# Designing a nanobody against thioredoxin

Our target is thioredoxin: MLIFIPMTVKFLDFWAPWCSPCKMMNPILEELKKEWGDKVEVVEINVDENPSEAQKYGVMSIPTYVIEKDGKEIGRKIGVTSKEELNKLALS

Our starting nanobody, numbered sequentially rather than by an antibody scheme: QLQLVESGGGLVQAGGSLRLSCTASGSAYLMGWFRQGPGKEREFVAVIFVESGRAYYVDSVKGRFTISRDNAKNTLYLQMNSLKSEDTAVYYCAAVRASDPTSDYWGKGTRVTVSS

Here is the predicted structure of the unmutated complex.
């Protein structure tokens, strides 16, 4: 009997209210959230309110998108990133 | 450095149309429009990815505004139709370069006034 434990995928979005490139990404991220549904957990991290989380991940600039599978970082994108690239990274 | 120069703002009656232009001094990865109405915060209007042409809009302008780009002229457009008094604002062109995708560049803005 084979038992498969599904991998959990987290998409970490490091942003801030003063970050205009982050705001430009909002409609793209809303589309991705709808398409991903339960496959990807989107976690939005305001770096002004969560400086220790930004430090933990070594986030030096925003926006930054970090993908974790089962708690392990599998990749990241720094800066404005296309829908296609984010989707590829999250579902890889 | 990337310089952005907006034009095309003016006074228009409600229901009318305007086309805004923004000429960039170099290449951009993402370009868009923001606006700031009287006594309001600057708000996102529309964005376009330069290479793919994929565009995204705030809900309040969907179906009325169209963002587009002439790649040969490095010029971004915002076609604004069915204008309403609530569209009155200073409209700002913004861009992000691929070489520095966390930094944004801004024009000085162009004023749009929609009269009843």
């Amino acid at each position: 009997m084979l038992i498969f434990i599904p991998m959990t995928v987290k998409f970490l979005d490091f942003w801030a209210p003063w970050c205009s490139p982050c705001k430009m990404m909002n409609p793209i991220l809303e589309e991705l959230k709808k398409e991903w549904g339960d496959k990807v957990e989107v976690v939005e991290i305001n770096v002004d309110e969560n400086p220790s989380e930004a430090q933990k991940y070594g986030v030096m600039s925003i926006p930054t998108y970090v993908i974790e599978k089962d708690g392990k970082e599998i990749g990241r994108k720094i800066g404005v990133t296309s829908k296609e690239e984010l989707n590829k990274l999250a579902l890889s | 450095q990337l310089q952005l120069v907006e034009s095309g703002g003016g006074l228009v009656q409600a229901g009318g149309s305007l086309r805004l232009s923004c000429t960039a001094s170099g290449s951009a990865y993402l370009m868009g429009w923001f606006r700031q109405g009287p006594g309001k915060e600057r708000e996102f209007v529309a964005v376009i990815f330069v290479e793919s042409g994929r565009a995204y809009y705030v809900d309040s302008v969907k179906g009325r505004f169209t963002i587009s780009r002439d790649n040969a002229k490095n010029t971004l457009y915002l076609q604004m139709n069915s204008l309403k008094s609530e569209d009155t604002a200073v409209y700002y062109c913004a861009a992000v370069r691929a070489s520095d995708p966390t930094s944004d560049y801004w024009g000085k803005g162009t004023r749009v006034t929609v009269s009843s």

Every structure and binding effect here is computed, not measured, and may be mistaken.

## Around the target's P21 and M24

We begin with R54L+V96M, and the predicted effect on binding is strongly unfavorable. In the starting design, the binder's R54 sits near a like charge, the target's K83, while V96 nestles against target P21, M24 and V80. The candidate cannot be placed reliably, so contacts cannot tell us which swap is responsible. The starting design remains the template, our best so far.

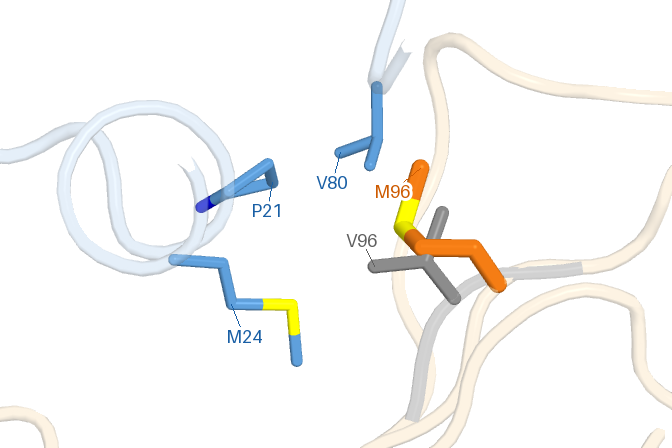
V96M beside target P21, M24 and V80, with the old side chain gray, the new one orange and target residues blue. These views use one predicted model apiece and draw its polar contacts as dashes; only those that persist from model to model count as bonds in the text.

The D104A candidate is predicted to associate far more readily than the template. Aspartate hydrogen-bonds to the target's S20 and touches P21; alanine keeps only the P21 contact. Perhaps partly burying a charge costs more than that hydrogen bond repays. A104 joins the template.

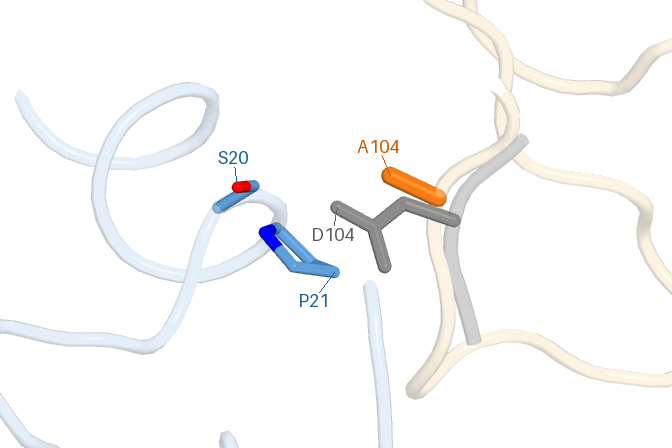
D104A beside target S20 and P21.

Predicted affinity after V47W+A104L turns out much lower. Tryptophan keeps valine's contact with target M24, hydrogen-bonds to its backbone and reaches I28. Leucine spreads from target P21 onto S20 and M24. But the binder's V96 loses target P21 and M24, and its L30 loses target V80, so the added bulk seems to displace existing packing.

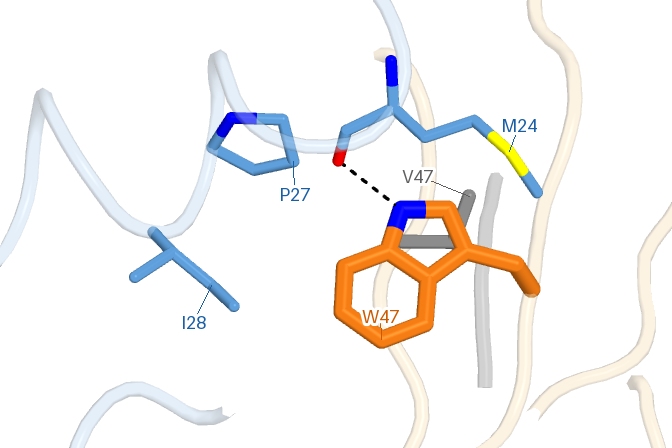
V47W with target M24, P27 and I28.

## The target's loops and the helix around I28

For P101W+T102V, the computed verdict is strongly unfavorable. The binder's P101 rests on target G79 and makes a backbone-to-backbone hydrogen bond with V80, while T102 lies against the target loop at S61 and I62. No dependable complex emerges for the candidate. Tryptophan may be too large here, but we cannot separate the swaps.

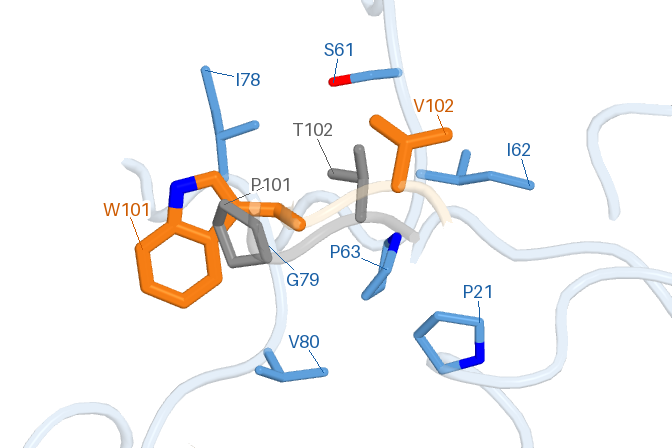
P101W+T102V among target P21, S61 to P63 and I78 to V80.

With Y29L+F49W, the nanobody is expected to bind more readily than the template. Leucine touches target V80, as tyrosine does. Tryptophan keeps phenylalanine's contacts with target I28, V80, T81 and S82 and adds M25, so its larger ring plausibly fills the space between helix and loop better. Both swaps go forward and share the credit.

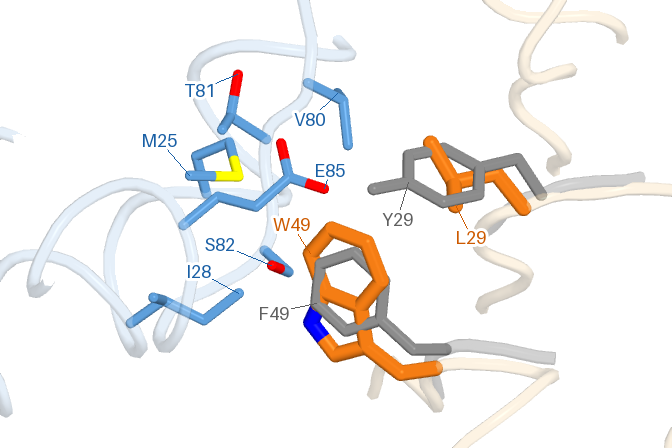
Y29L+F49W with target M25, I28, V80, T81 and S82.

Modelled affinity following L30N+Y56R falls sharply. In the template, L30 lies on the target's hydrophobic M24 and V80, and Y56 covers target P27, I28 and E31, hydrogen-bonding to the last. The candidate has no trustworthy placement, but putting polar groups on these largely nonpolar patches is a likely cost.

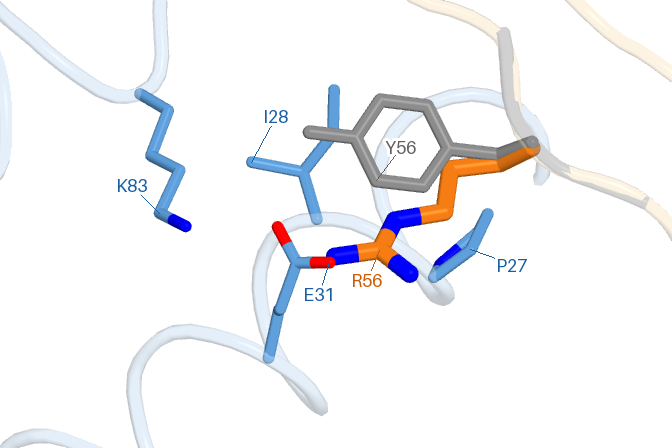
Y56R laid onto the template's pose, with target P27, I28, E31 and K83.

We evaluate W49F+A104D, and the prediction is strongly unfavorable. Both positions return to their starting residues: the smaller ring loses target M25, and a charge again sits against target P21. The binder's F44 also leaves target M24. A new salt bridge from binder R54 to target E84 apparently cannot compensate.

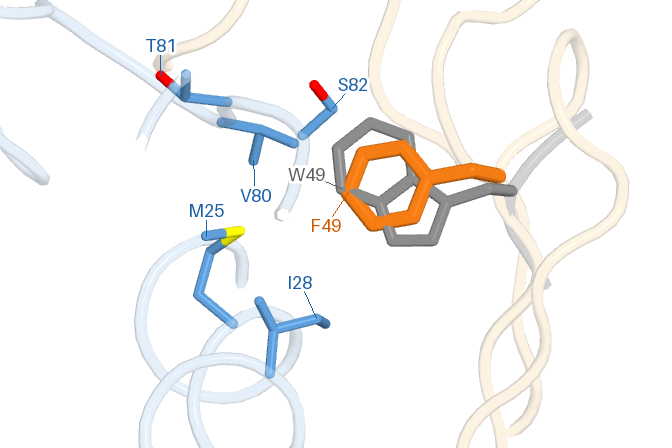
W49F with target M25, I28, V80, T81 and S82.

The L30D+W49S candidate is computed to associate far less readily than the template. It docks differently. Position 30 leaves target M24 and V80 for a hydrogen bond to S20 and a salt bridge with K23, while serine gives up all of tryptophan's contacts and only grazes target S20. Removing two hydrophobic side chains seems to unmoor the original arrangement.

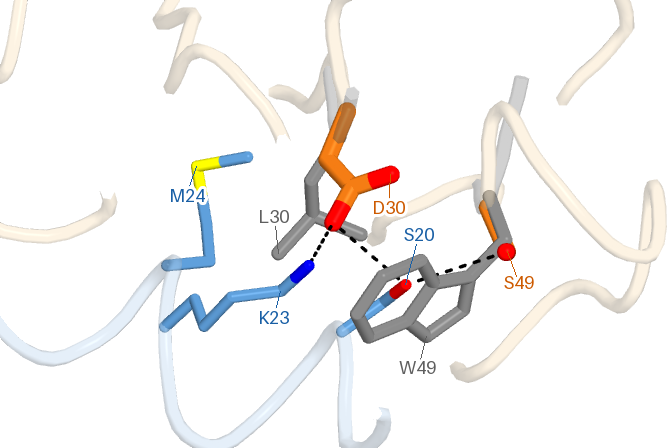
L30D+W49S, with the old binder laid onto the new pose, near target S20, K23 and M24.

## In and around the binder's position 49

Predicted affinity after E51D is essentially unchanged. Neither side chain keeps up any contact with the target, and the charge is the same, so there is little reason to expect a difference. The template keeps E51.

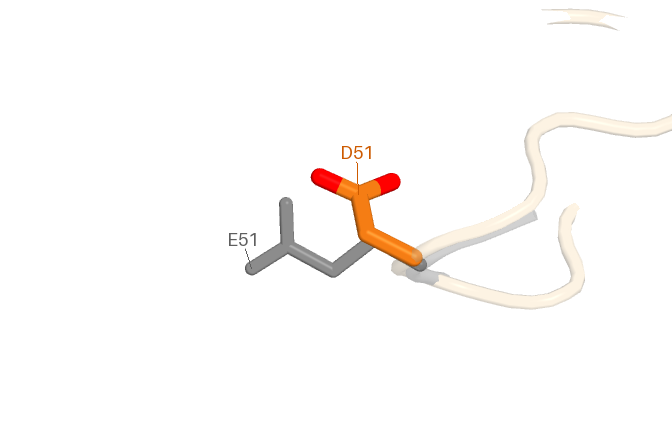
E51D, with no target residue near enough to draw.

Next comes W49F+T102L, and the computed call is strongly unfavorable. Leucine retains threonine's contacts with target S61, I62 and I78 and adds G79. Phenylalanine, however, loses target M25, while binder F44 leaves target M24 and binder V96 leaves target P21. Those losses probably outweigh the gain at the loop.

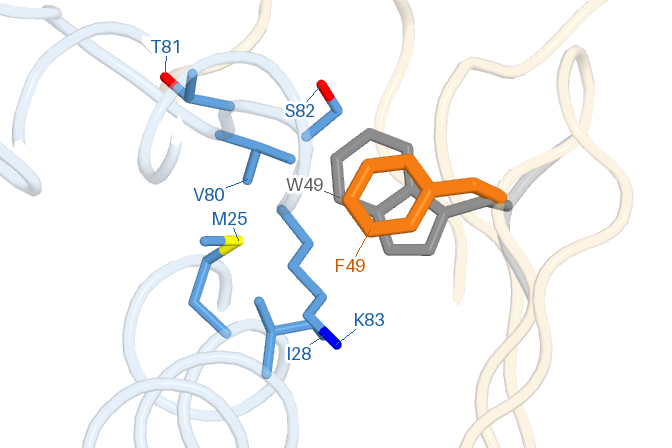
W49F with target M25, I28 and V80 to K83.

The W49N+Y56Q candidate is modelled as binding far less readily than the template. The template's two rings share target I28, with W49 extending to the target's V80 loop and Y56 to its P27 and E31. The candidate yields no convincing complex to inspect, but polar amides are probably poor substitutes for that broad aromatic surface.

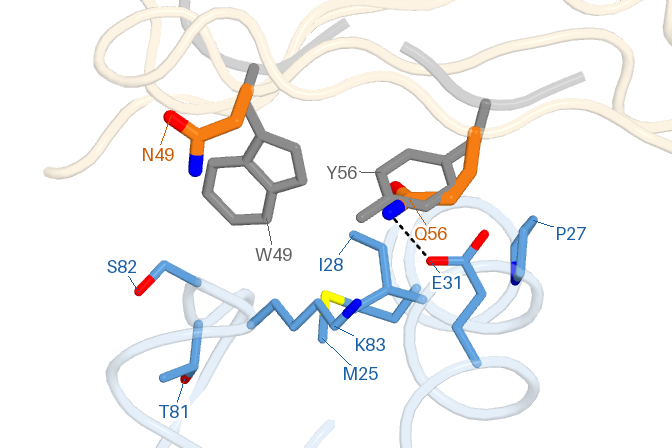
W49N+Y56Q with target M25, P27, I28, E31 and T81 to K83.

## Along the binder's loop from 97 to 104

Expected affinity following L29Y+P101L stays about the same. Either residue at 29 touches target V80. L101 preserves the contact with target G79 and the backbone hydrogen bond to V80, and now also leans on V80. That gain may be offset as binder Y56 loses its hydrogen bond to target E31 and binder V96 loses target M24. Neither swap is kept.

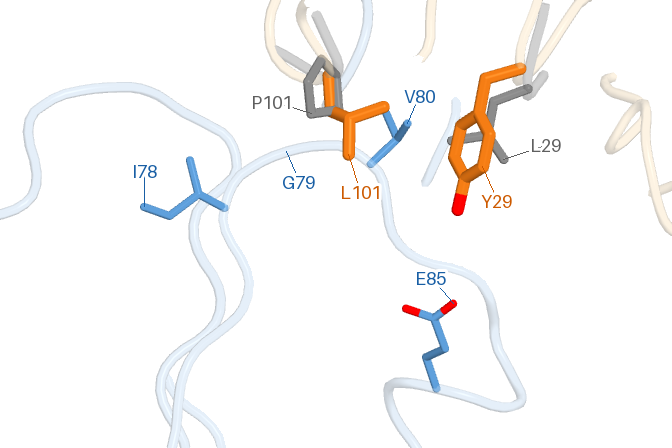
L29Y+P101L with target I78, G79, V80 and E85.

For W49F+T102F, the predicted effect is strongly unfavorable. F102 adds target G79, but F49 again falls short of target M25. Binder F44 leaves target M24, and the hydrogen bond to target E31 disappears, although binder R54 pairs with target E84. The recurrence of W49F in poor candidates suggests that the larger ring matters, though it is never tested alone.

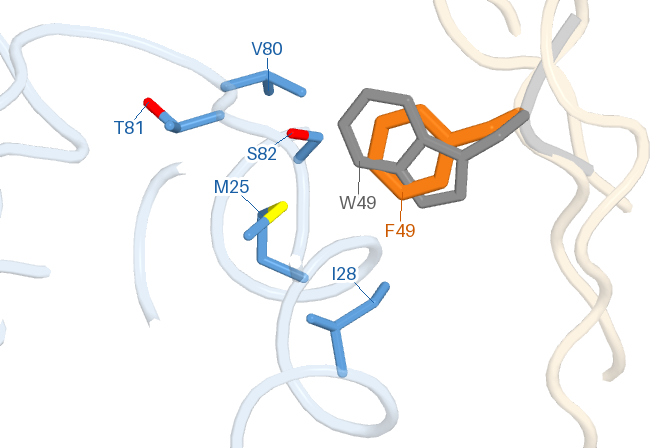
W49F with target M25, I28, V80, T81 and S82.

With V47W+T102F, the nanobody is predicted to associate far less readily than the template. The template's V47 touches target M24, and its T102 fits against target S61, I62 and I78. Large rings may overfill both sites, but the candidate's placement is too uncertain to show it.

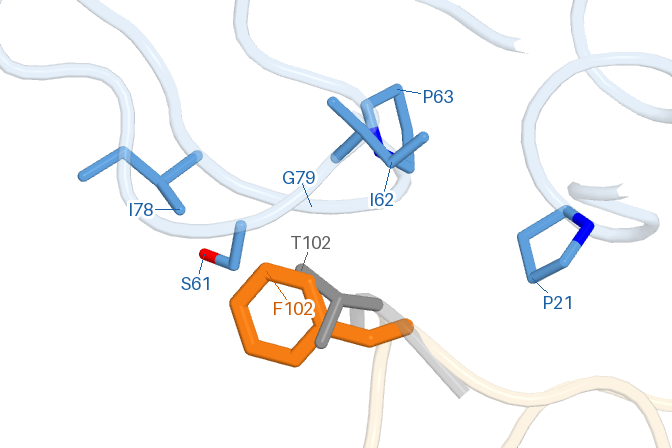
T102F among target P21, S61 to P63, I78 and G79.

Computed affinity after L29R+A104R turns out much lower. R29 still touches target V80, and R104 extends from target P21 to S20. Meanwhile, binder Y56 loses its hydrogen bond to target E31, and binder V96 leaves target M24. Long, charged side chains are probably poor neighbours for the target's valine and proline.

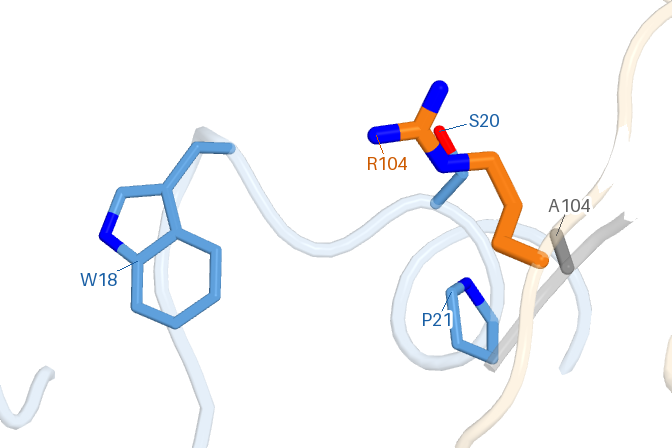
A104R beside target W18, S20 and P21.

We evaluate R97A+P101A, and the predicted effect is favorable. Position 97 has no lasting target contact before or after, and A101 keeps proline's contact with target G79 and backbone hydrogen bond to V80, so local contacts do not explain the gain. Elsewhere, binder R54 forms a salt bridge with target E84, while target S20 gains a contact from binder A104 and a hydrogen bond from binder W106. Binder F44 loses target M24, and binder Y56 its hydrogen bond to target E31. Perhaps the altered loop lets the nanobody settle differently. Both swaps join the template.

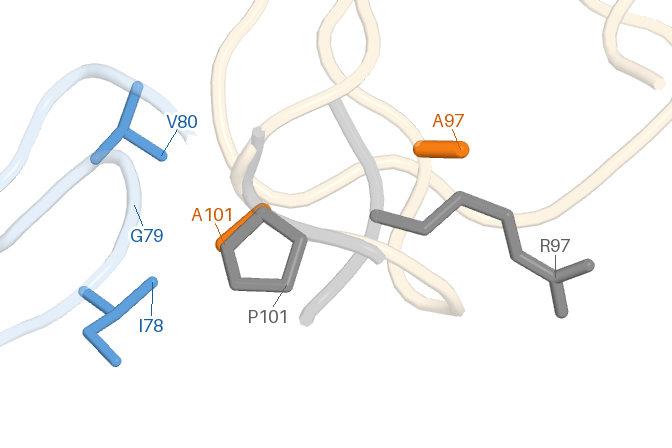
R97A+P101A with target I78, G79 and V80.

## The whole interface

Our best design carries Y29L+F49W+R97A+P101A+D104A. It is predicted to bind far better than the starting nanobody, with a confidently modelled interface.

Its sequence is: QLQLVESGGGLVQAGGSLRLSCTASGSALLMGWFRQGPGKEREFVAVIWVESGRAYYVDSVKGRFTISRDNAKNTLYLQMNSLKSEDTAVYYCAAVAASDATSAYWGKGTRVTVSS

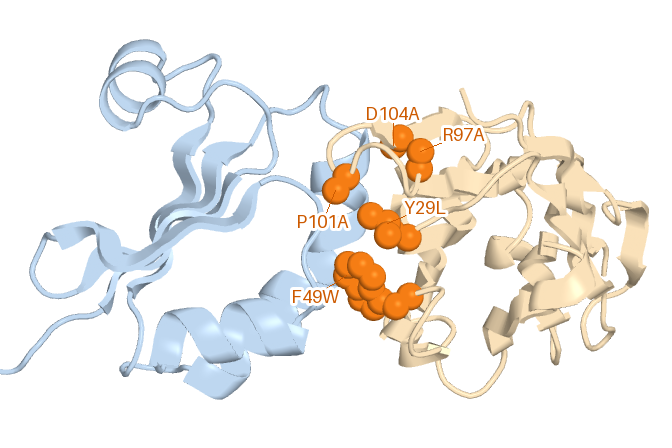
The final complex, with the target pale blue, the binder pale orange and side chains that differ from the start as orange spheres.

So what does thioredoxin want? The predictions favor hydrophobic cover over its M24, M25, P27, I28 and V80. The binder supplies it with leucines at 29 and 30, valines at 47 and 96, and aromatic rings at 34, 44, 49 and 56, with tryptophan apparently preferred at 49.

Beside target S20 and P21, they favor a small, uncharged alanine at binder position 104, the only gain traced to a single swap. At 101, proline, leucine and alanine all preserve the backbone hydrogen bond to target V80, while 102 remains a compact threonine. Polar contacts complete the model, from binder W106 to target S20 and from binder R54 to target E31 and E84.

The predictions disfavor candidates with polar replacements at 30, 49 or 56, charge at 29 or 104, tryptophan at 101, or extra bulk at 47, 102 or 104. Most of those warnings come from paired swaps, so the blame on any one position remains an inference.